# Design review: a nanobody against an Opisthorchiidae peptidase A1 domain-containing protein

Target sequence: MFKTYATVGISIICRISYGDKVLCHPCRVIVDTGSPNSFGPRKSLQKVLAKDGLEDIGHGVLYALPENLLRVQPIKITMRSNTFTLSGDELVREWNEKFIFAIIIDLDAETKDWIFGVSLLRFFHTIFDQQNSQVGVARNV

Starting nanobody, numbered sequentially rather than by an antibody scheme: EVQLVESGGGVVQPGGSLRLSCVASRIILGDSINAWYRQTPGNQRDWLATIVRSGSTYYADSVKGRFTVSRDNAKNTVYLQMNSLRPEDTALYYCRDFRYEYWGQGTLVTVSS

The two are predicted to dock like this:
């Protein structure tokens, strides 16, 4: 009965940066294999919009045009002593001549948590340790 | 060390054609997004063309219809086919892979009568 589940709400405490900008330290990230999308707090992600390259298409969905695509910076996630880097090309997907950013700005201005859904989790091998309430992540190559 | 090496530049007359090559070491170009840029003296680098992992291509208005970006995964090479060349296409041409924020030596294209 208690086999594998798409568990919502296993969380990680980490540091997240975009390029040279620290977005949060500490950050609480909810790992949600059931969500196709990933979300981050408005306060953190407005720093992503501080430079050219990404624009809000509406409702917190960010995008780059092809001419600005290579200006999108990597995201680095640091847990304990391990740092995982998602390059700019891993952070965008092509849609309708635009390149949609993998993280959506959460509409709730009071939200502080991040949700990592499939748009980011696809680059990691995740192991859920329900016995110890932990999640292990490793970077897919 | 990851290296991207541009080649294929040269001197051509207006209306001529050249095919530029971008060869990579230690990375697979087809695993990412690649782009071509050019630079004239005293100016910033201009974006020309992008090819994404799926093979879709995008072009700046100034080169659309004349330039074609393509990729040969077996040779780990990205190409820029340049047709109907004009004197204003004279520039140093660069390729980039989205994962790396550095520029190679480039390859010089000179279009003159």
């Amino acid at each position: 009965m208690f086999k594998t589940y798409a568990t919502v709400g296993i969380s990680i405490i980490c540091r997240i940066s975009y390029g040279d900008k620290v977005l949060c330290h500490p950050c609480r990230v909810i790992v949600d294999t059931g969500s196709p999308n990933s979300f981050g707090p408005r306060k953190s992600l407005q720093k992503v919009l501080a430079k050219d390259g990404l624009e809000d298409i509406g409702h917190g969905v960010l995008y780059a045009l092809p001419e600005n695509l290579l200006r999108v910076q990597p995201i680095k996630i640091t847990m304990r002593s391990n740092t995982f880097t998602l390059s700019g090309d891993e952070l965008v997907r092509e849609w309708n001549e635009k390149f949609i950013f993998a993280i959506i700005i959460d509409l709730d201005a009071e939200t502080k948590d991040w949700i990592f859904g499939v748009s980011l989790l696809r680059f990691f091998h995740t192991i859920f340790d329900q016995q110890n309430s932990q999640v292990g992540v490793a970077r897919n190559v | 060390e990851v290296q991207l090496v541009e080649s294929g530049g040269g001197v051509v007359q207006p209306g001529g054609s050249l095919r530029l090559s971008c060869v990579a070491s230690r990375i697979i170009l087809g695993d990412s997004i690649n782009a071509w840029y050019r630079q004239t003296p005293g100016n910033q680098r201009d974006w020309l063309a992008t090819i994404v992992r799926s093979g879709s291509t995008y072009y700046a208005d100034s080169v659309k219809g004349r330039f074609t970006v393509s990729r040969d995964n077996a040779k780990n090479t990205v190409y820029l086919q340049m047709n109907s060349l004009r004197p204003e296409d004279t520039a140093l041409y660069y390729c980039r892979d989205f994962r790396y924020e550095y520029w190679g030596q480039g390859t010089l294209v000179t279009v003159s009568s």

All structures and binding effects described here are computed predictions, not laboratory measurements.

## 1. F98L

The F98L variant is predicted to perform far worse than the starting design, which remains the baseline. In the binder's CDR3, F98 rests against target L69, L70, V72, G88 and D89. The leucine variant cannot be placed reliably on the target, so its contacts are unknown. Leucine keeps the hydrophobicity, which suggests that the flat ring matters.

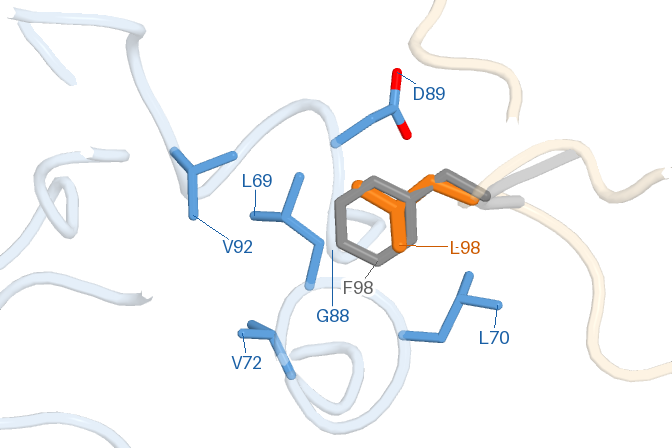
F98L, with the old side chain in gray, the new in orange, and target L69, L70, V72, G88, D89 and V92 in blue. These views use one predicted model apiece and draw its polar contacts as dashes; the text goes by what most predictions agree on, which may be fewer bonds.

## 2. R96I

If the binder takes on R96I, its engagement with the target is expected to be severely impaired. CDR3 residue R96 lies against target L70, whereas the isoleucine variant has no dependable bound structure. A short, branched side chain may lack the reach that arginine provides.

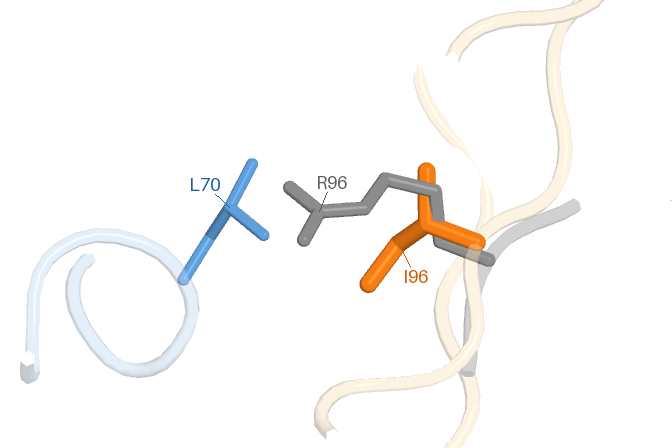
R96I beside target L70.

## 3. A35F

A35F is predicted to leave the binder holding the target more tightly. Alanine at this CDR1 position meets only target L70, while phenylalanine also reaches L69. Covering both helical leucines plausibly buries more nonpolar surface. A35F joins the baseline.

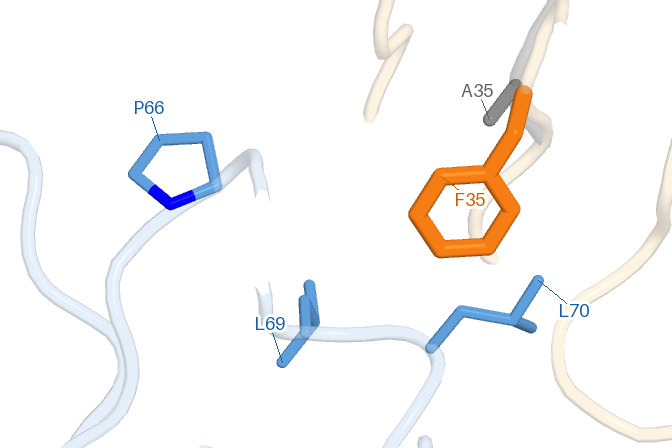
A35F with target P66, L69 and L70.

## 4. Y58R

Y58R registers as a predicted regression from the baseline. In CDR2, Y58 contacts target P66, E94, E97 and F99 and hydrogen-bonds to E94. Arginine keeps P66 and E97, forming a salt bridge to E94 and a hydrogen bond to the E97 backbone, but loses F99. Charge pairing apparently does not repay the lost aromatic packing.

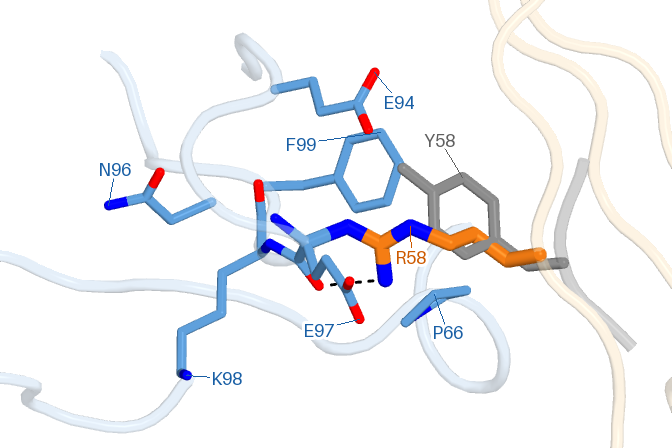
Y58R among target residues including P66, E94, E97 and F99.

## 5. V52I

Applied to the baseline, V52I is about neutral for modelled binding. CDR2 residue V52 touches target F99, and the larger isoleucine adds E94. Extra hydrocarbon against a charged residue probably offers little, and valine stays.

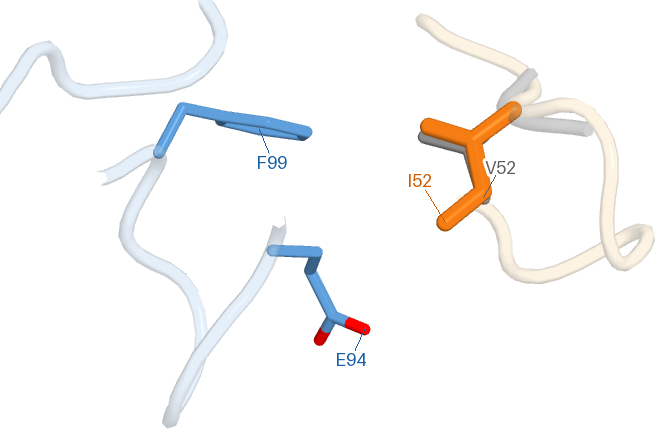
V52I beside target E94 and F99.

## 6. F98L and R99T

The computed effect of F98L with R99T is a large reduction in binding. In the baseline, binder F98 spans the target patch from L69 to D89, and its CDR3 neighbour R99 leans on D89. The variant yields no trustworthy arrangement to inspect. F98L was highly damaging alone and could account for this, leaving the role of R99T unresolved.

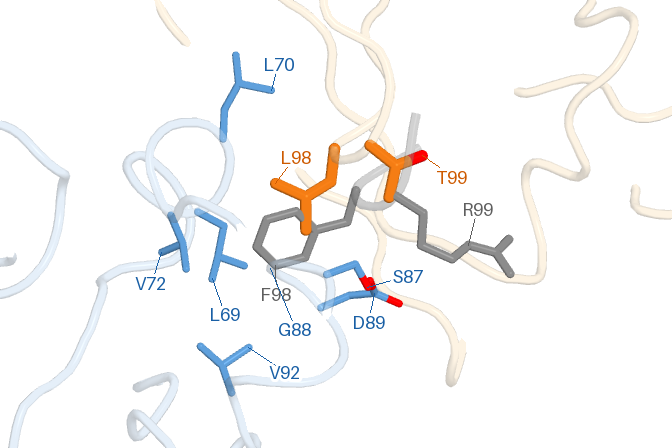
F98L and R99T with target L69, L70, V72, S87, G88, D89 and V92.

## 7. F98N

Against the target, the F98N variant is predicted to perform worse than the baseline. Asparagine only grazes target L69, L70, G88 and D89, and misses V72. Binder T50 gains a hydrogen bond to the target's P66 backbone, but this seems too little to replace the ring's broad contact.

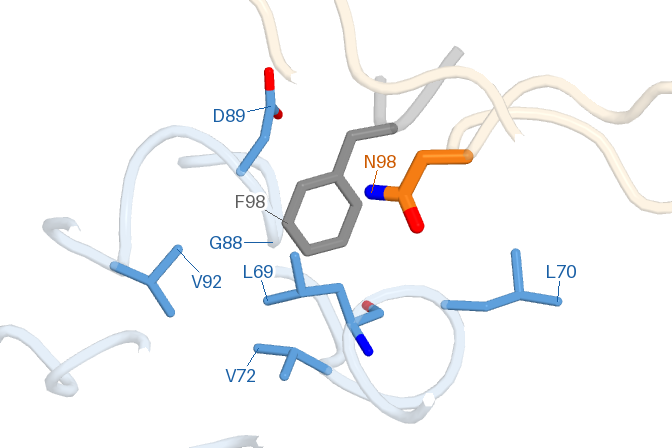
F98N facing target L69, L70, V72, G88, D89 and V92.

## 8. F35M

With F35M, the binder's engagement is expected to be impaired. Methionine retains target L70 but gives up L69, the contact that phenylalanine introduced. A flexible hydrophobic chain appears to cover the leucine pair less well than a rigid ring.

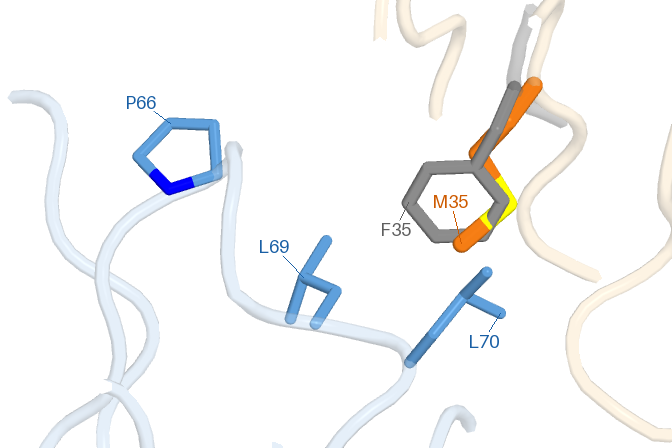
F35M near target P66, L69 and L70.

## 9. D31T

D31T is predicted to leave the binder less tightly bound. Both side chains at this CDR1 position merely brush target D89. Around them, binder S32 loses its hydrogen bond to D89 and F98 loses its packing there, while R53 gains some. The cost may therefore be indirect, through a rearrangement around D89.

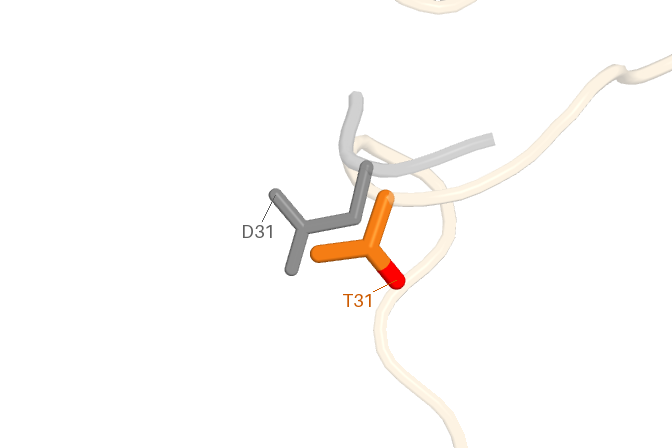
D31T, with no target residue close enough to be drawn.

## 10. E101V

For E101V, the prediction is essentially no change from the baseline. Neither glutamate nor valine at this CDR3 position keeps a lasting contact with the target, which may be why removing the charge matters little. E101 is retained.

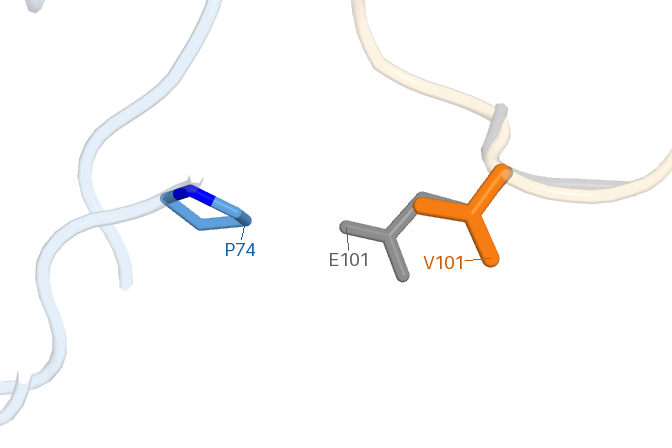
E101V with target P74.

## 11. Y100N

Applied to the baseline, Y100N favors predicted binding. Neither residue engages the target consistently, but the adjacent binder R99 gains a salt bridge to target D89. The swap may let CDR3 present that arginine better. The baseline now carries A35F and Y100N.

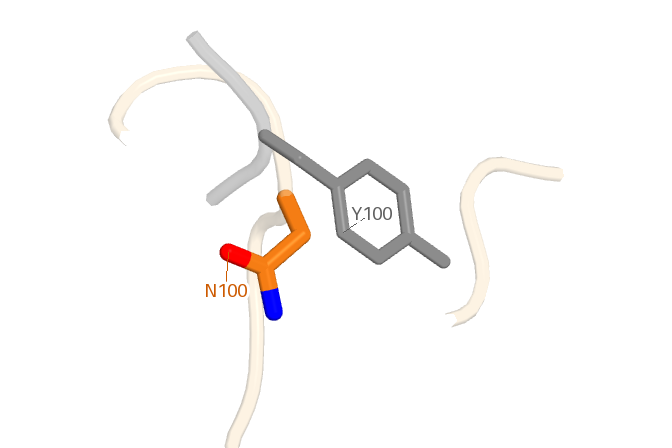
Y100N, with no target residue near enough to show.

## 12. F35W

Judged against the baseline, the modelled effect of F35W is a large reduction in binding. Tryptophan still covers target L69 and L70 and adds a hydrogen bond to the P66 backbone, yet binder R99 loses its salt bridge to target D89. The bulkier ring may shift the binder enough to disturb contacts elsewhere.

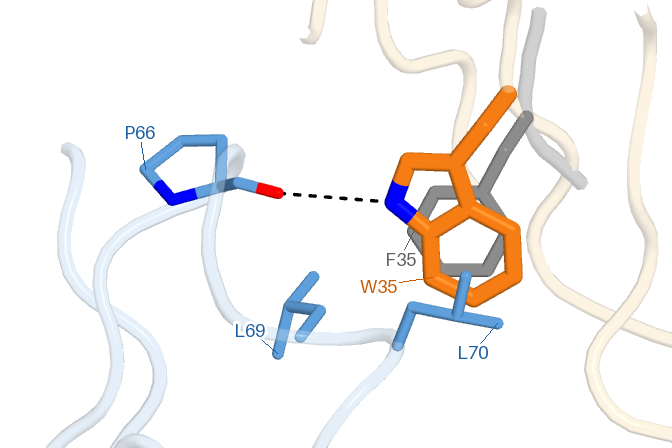
F35W against target P66, L69 and L70.

## 13. V52A and F98H

The variant combining V52A and F98H is predicted to outperform the baseline. A52 keeps valine's contact with target F99. H98 gives up target V72 but still sits against L69, L70, G88 and D89, adding hydrogen bonds to the L69 and D89 backbones. Elsewhere, binder I33 reaches target F99, while binder T50 and S54 hydrogen-bond to the target's P66 backbone and E94, respectively.

Histidine plausibly combines ring packing with polar bonding, and alanine may let CDR2 settle closer. Neither swap is tested alone, so the gain belongs to the pair. Both join the baseline.

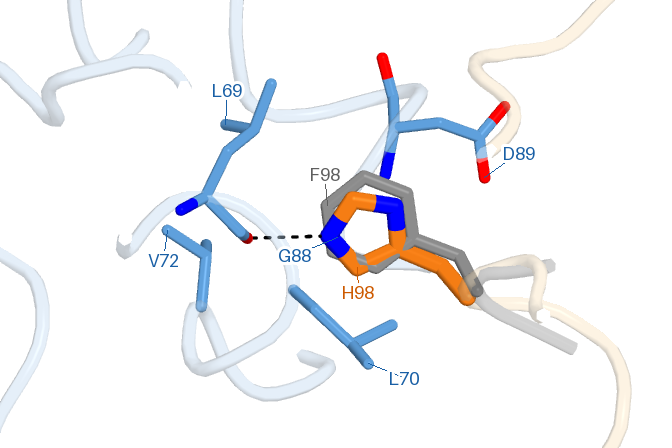
F98H with target L69, L70, V72, G88 and D89.

## 14. I33V

If the binder takes on I33V, its engagement is expected to weaken. In CDR1, I33 bridges target L69, D89 and F99, while valine, one carbon smaller, keeps only L69. Binder R99 also loses its salt bridges to target D89 and E90. These losses seem to outweigh binder H98 reaching target V72 and binder D97 moving away from the like-charged D89.

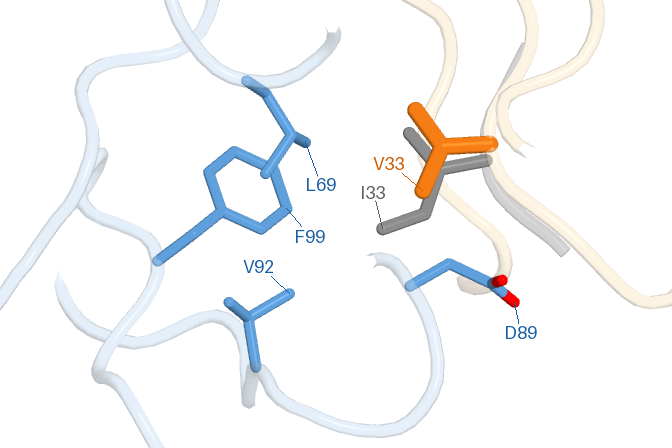
I33V among target L69, D89, V92 and F99.

## 15. H98V

H98V is predicted to loosen the binder's hold. Valine touches only target D89, giving up L69, L70 and G88, and its side chain cannot make histidine's hydrogen bonds. Binder R99 again loses both salt bridges as D97 parts from target D89. The ring may help position this whole stretch of CDR3.

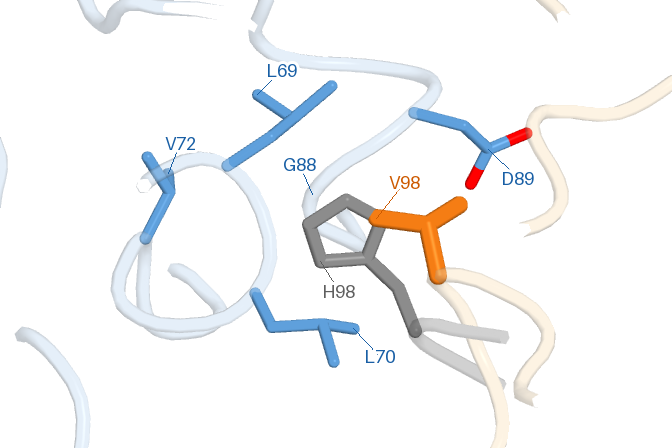
H98V facing target L69, L70, V72, G88 and D89.

## 16. F35A

F35A comes out as a large predicted regression from the baseline. The restored alanine loses target L69 and scarcely reaches L70. Binder Y37 and I33 also lose target L70 and F99, respectively. A new hydrogen bond from binder H98 to the target's V72 backbone does not compensate. F35 seems to support its neighbours' packing as well as supplying its own.

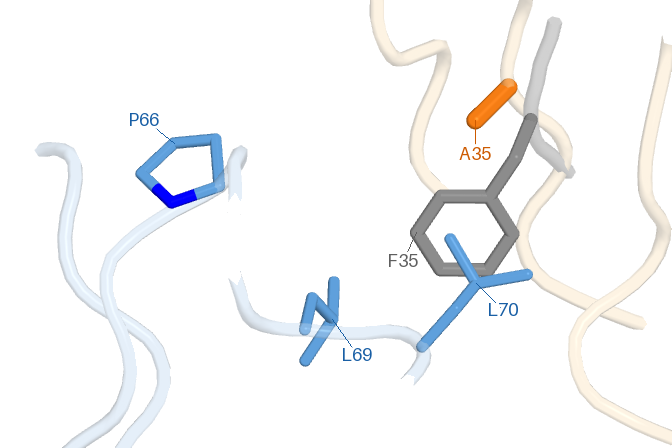
F35A beside target P66, L69 and L70.

## 17. H98P and R99I

Applied together, H98P and R99I strongly disfavor modelled binding. Proline keeps only target D89 and loses histidine's hydrogen bonds. Isoleucine skims target S87 and D89, where arginine paired with D89 and E90. Lost packing, lost charge pairing and a stiffened loop could all contribute, and this variant cannot separate them.

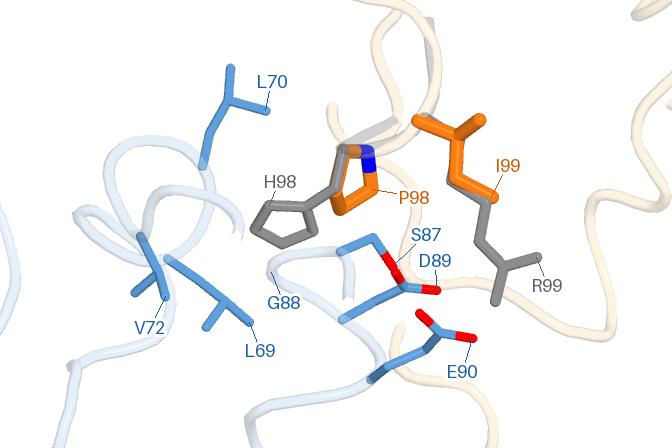
H98P and R99I with target L69, L70, V72, S87, G88, D89 and E90.

## 18. F35T and R96K

The predicted effect of F35T with R96K is a steep drop in binding. Threonine makes no stable contact where phenylalanine covered target L69 and L70, while lysine preserves arginine's contact with L70. Binder T50 and H98 lose their hydrogen bonds to the target backbone at P66 and L69, though R53 gains one at V92. Earlier swaps make the missing ring a likely cause, but R96K is never isolated.

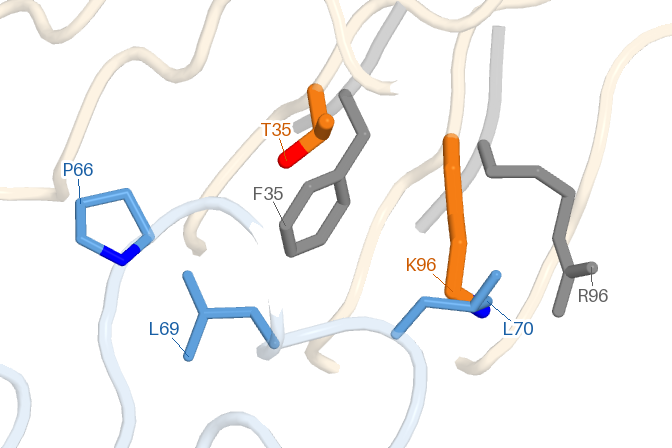
F35T and R96K near target P66, L69 and L70.

## The resulting design

The best design carries A35F, V52A, F98H and Y100N. It is predicted to bind far better than the starting nanobody, and its interface is modelled with confidence.

Final sequence: EVQLVESGGGVVQPGGSLRLSCVASRIILGDSINFWYRQTPGNQRDWLATIARSGSTYYADSVKGRFTVSRDNAKNTVYLQMNSLRPEDTALYYCRDHRNEYWGQGTLVTVSS

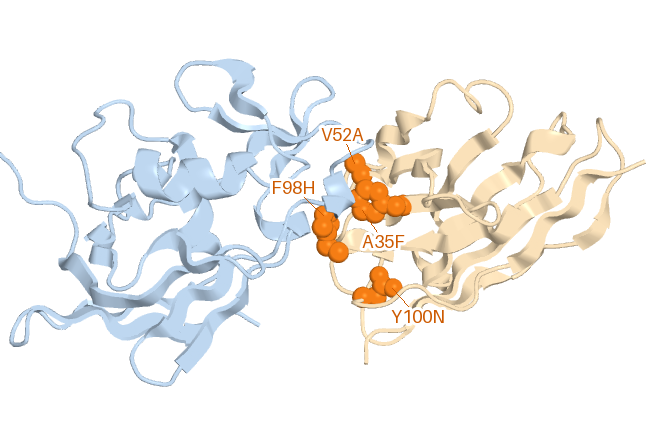
The final complex, with the target pale blue, the binder pale orange and the side chains that differ from the start as orange spheres.

## What this target wants

At target L69 and L70, the predictions favor a well-sized hydrophobic cover. Phenylalanine at binder position 35 does better than alanine, methionine or tryptophan, and binder Y37, R96 and W103 surround L70. Position 98 appears to need a flat ring between these leucines and target D89. Histidine, introduced alongside A52, also bonds to the target backbone.

At the acidic target residues D89 and E90, the predictions favor positive charge and hydrogen-bond donors, supplied by binder R53, R99 and S32. Around target P66, E94 and F99, they favor tyrosine at binder position 58 and isoleucine's reach at 33, with the small polar T50, S54 and S56 adding hydrogen bonds.

The predictions argue against removing the rings at binder positions 35, 58 or 98, enlarging F35, shortening I33 or putting isoleucine at 96. A new hydrogen bond or salt bridge does not guarantee a gain. Positions with little direct contact also deserve care: the predictions prefer aspartate to threonine at 31 and asparagine to tyrosine at 100, possibly for how they place their neighbours against target D89.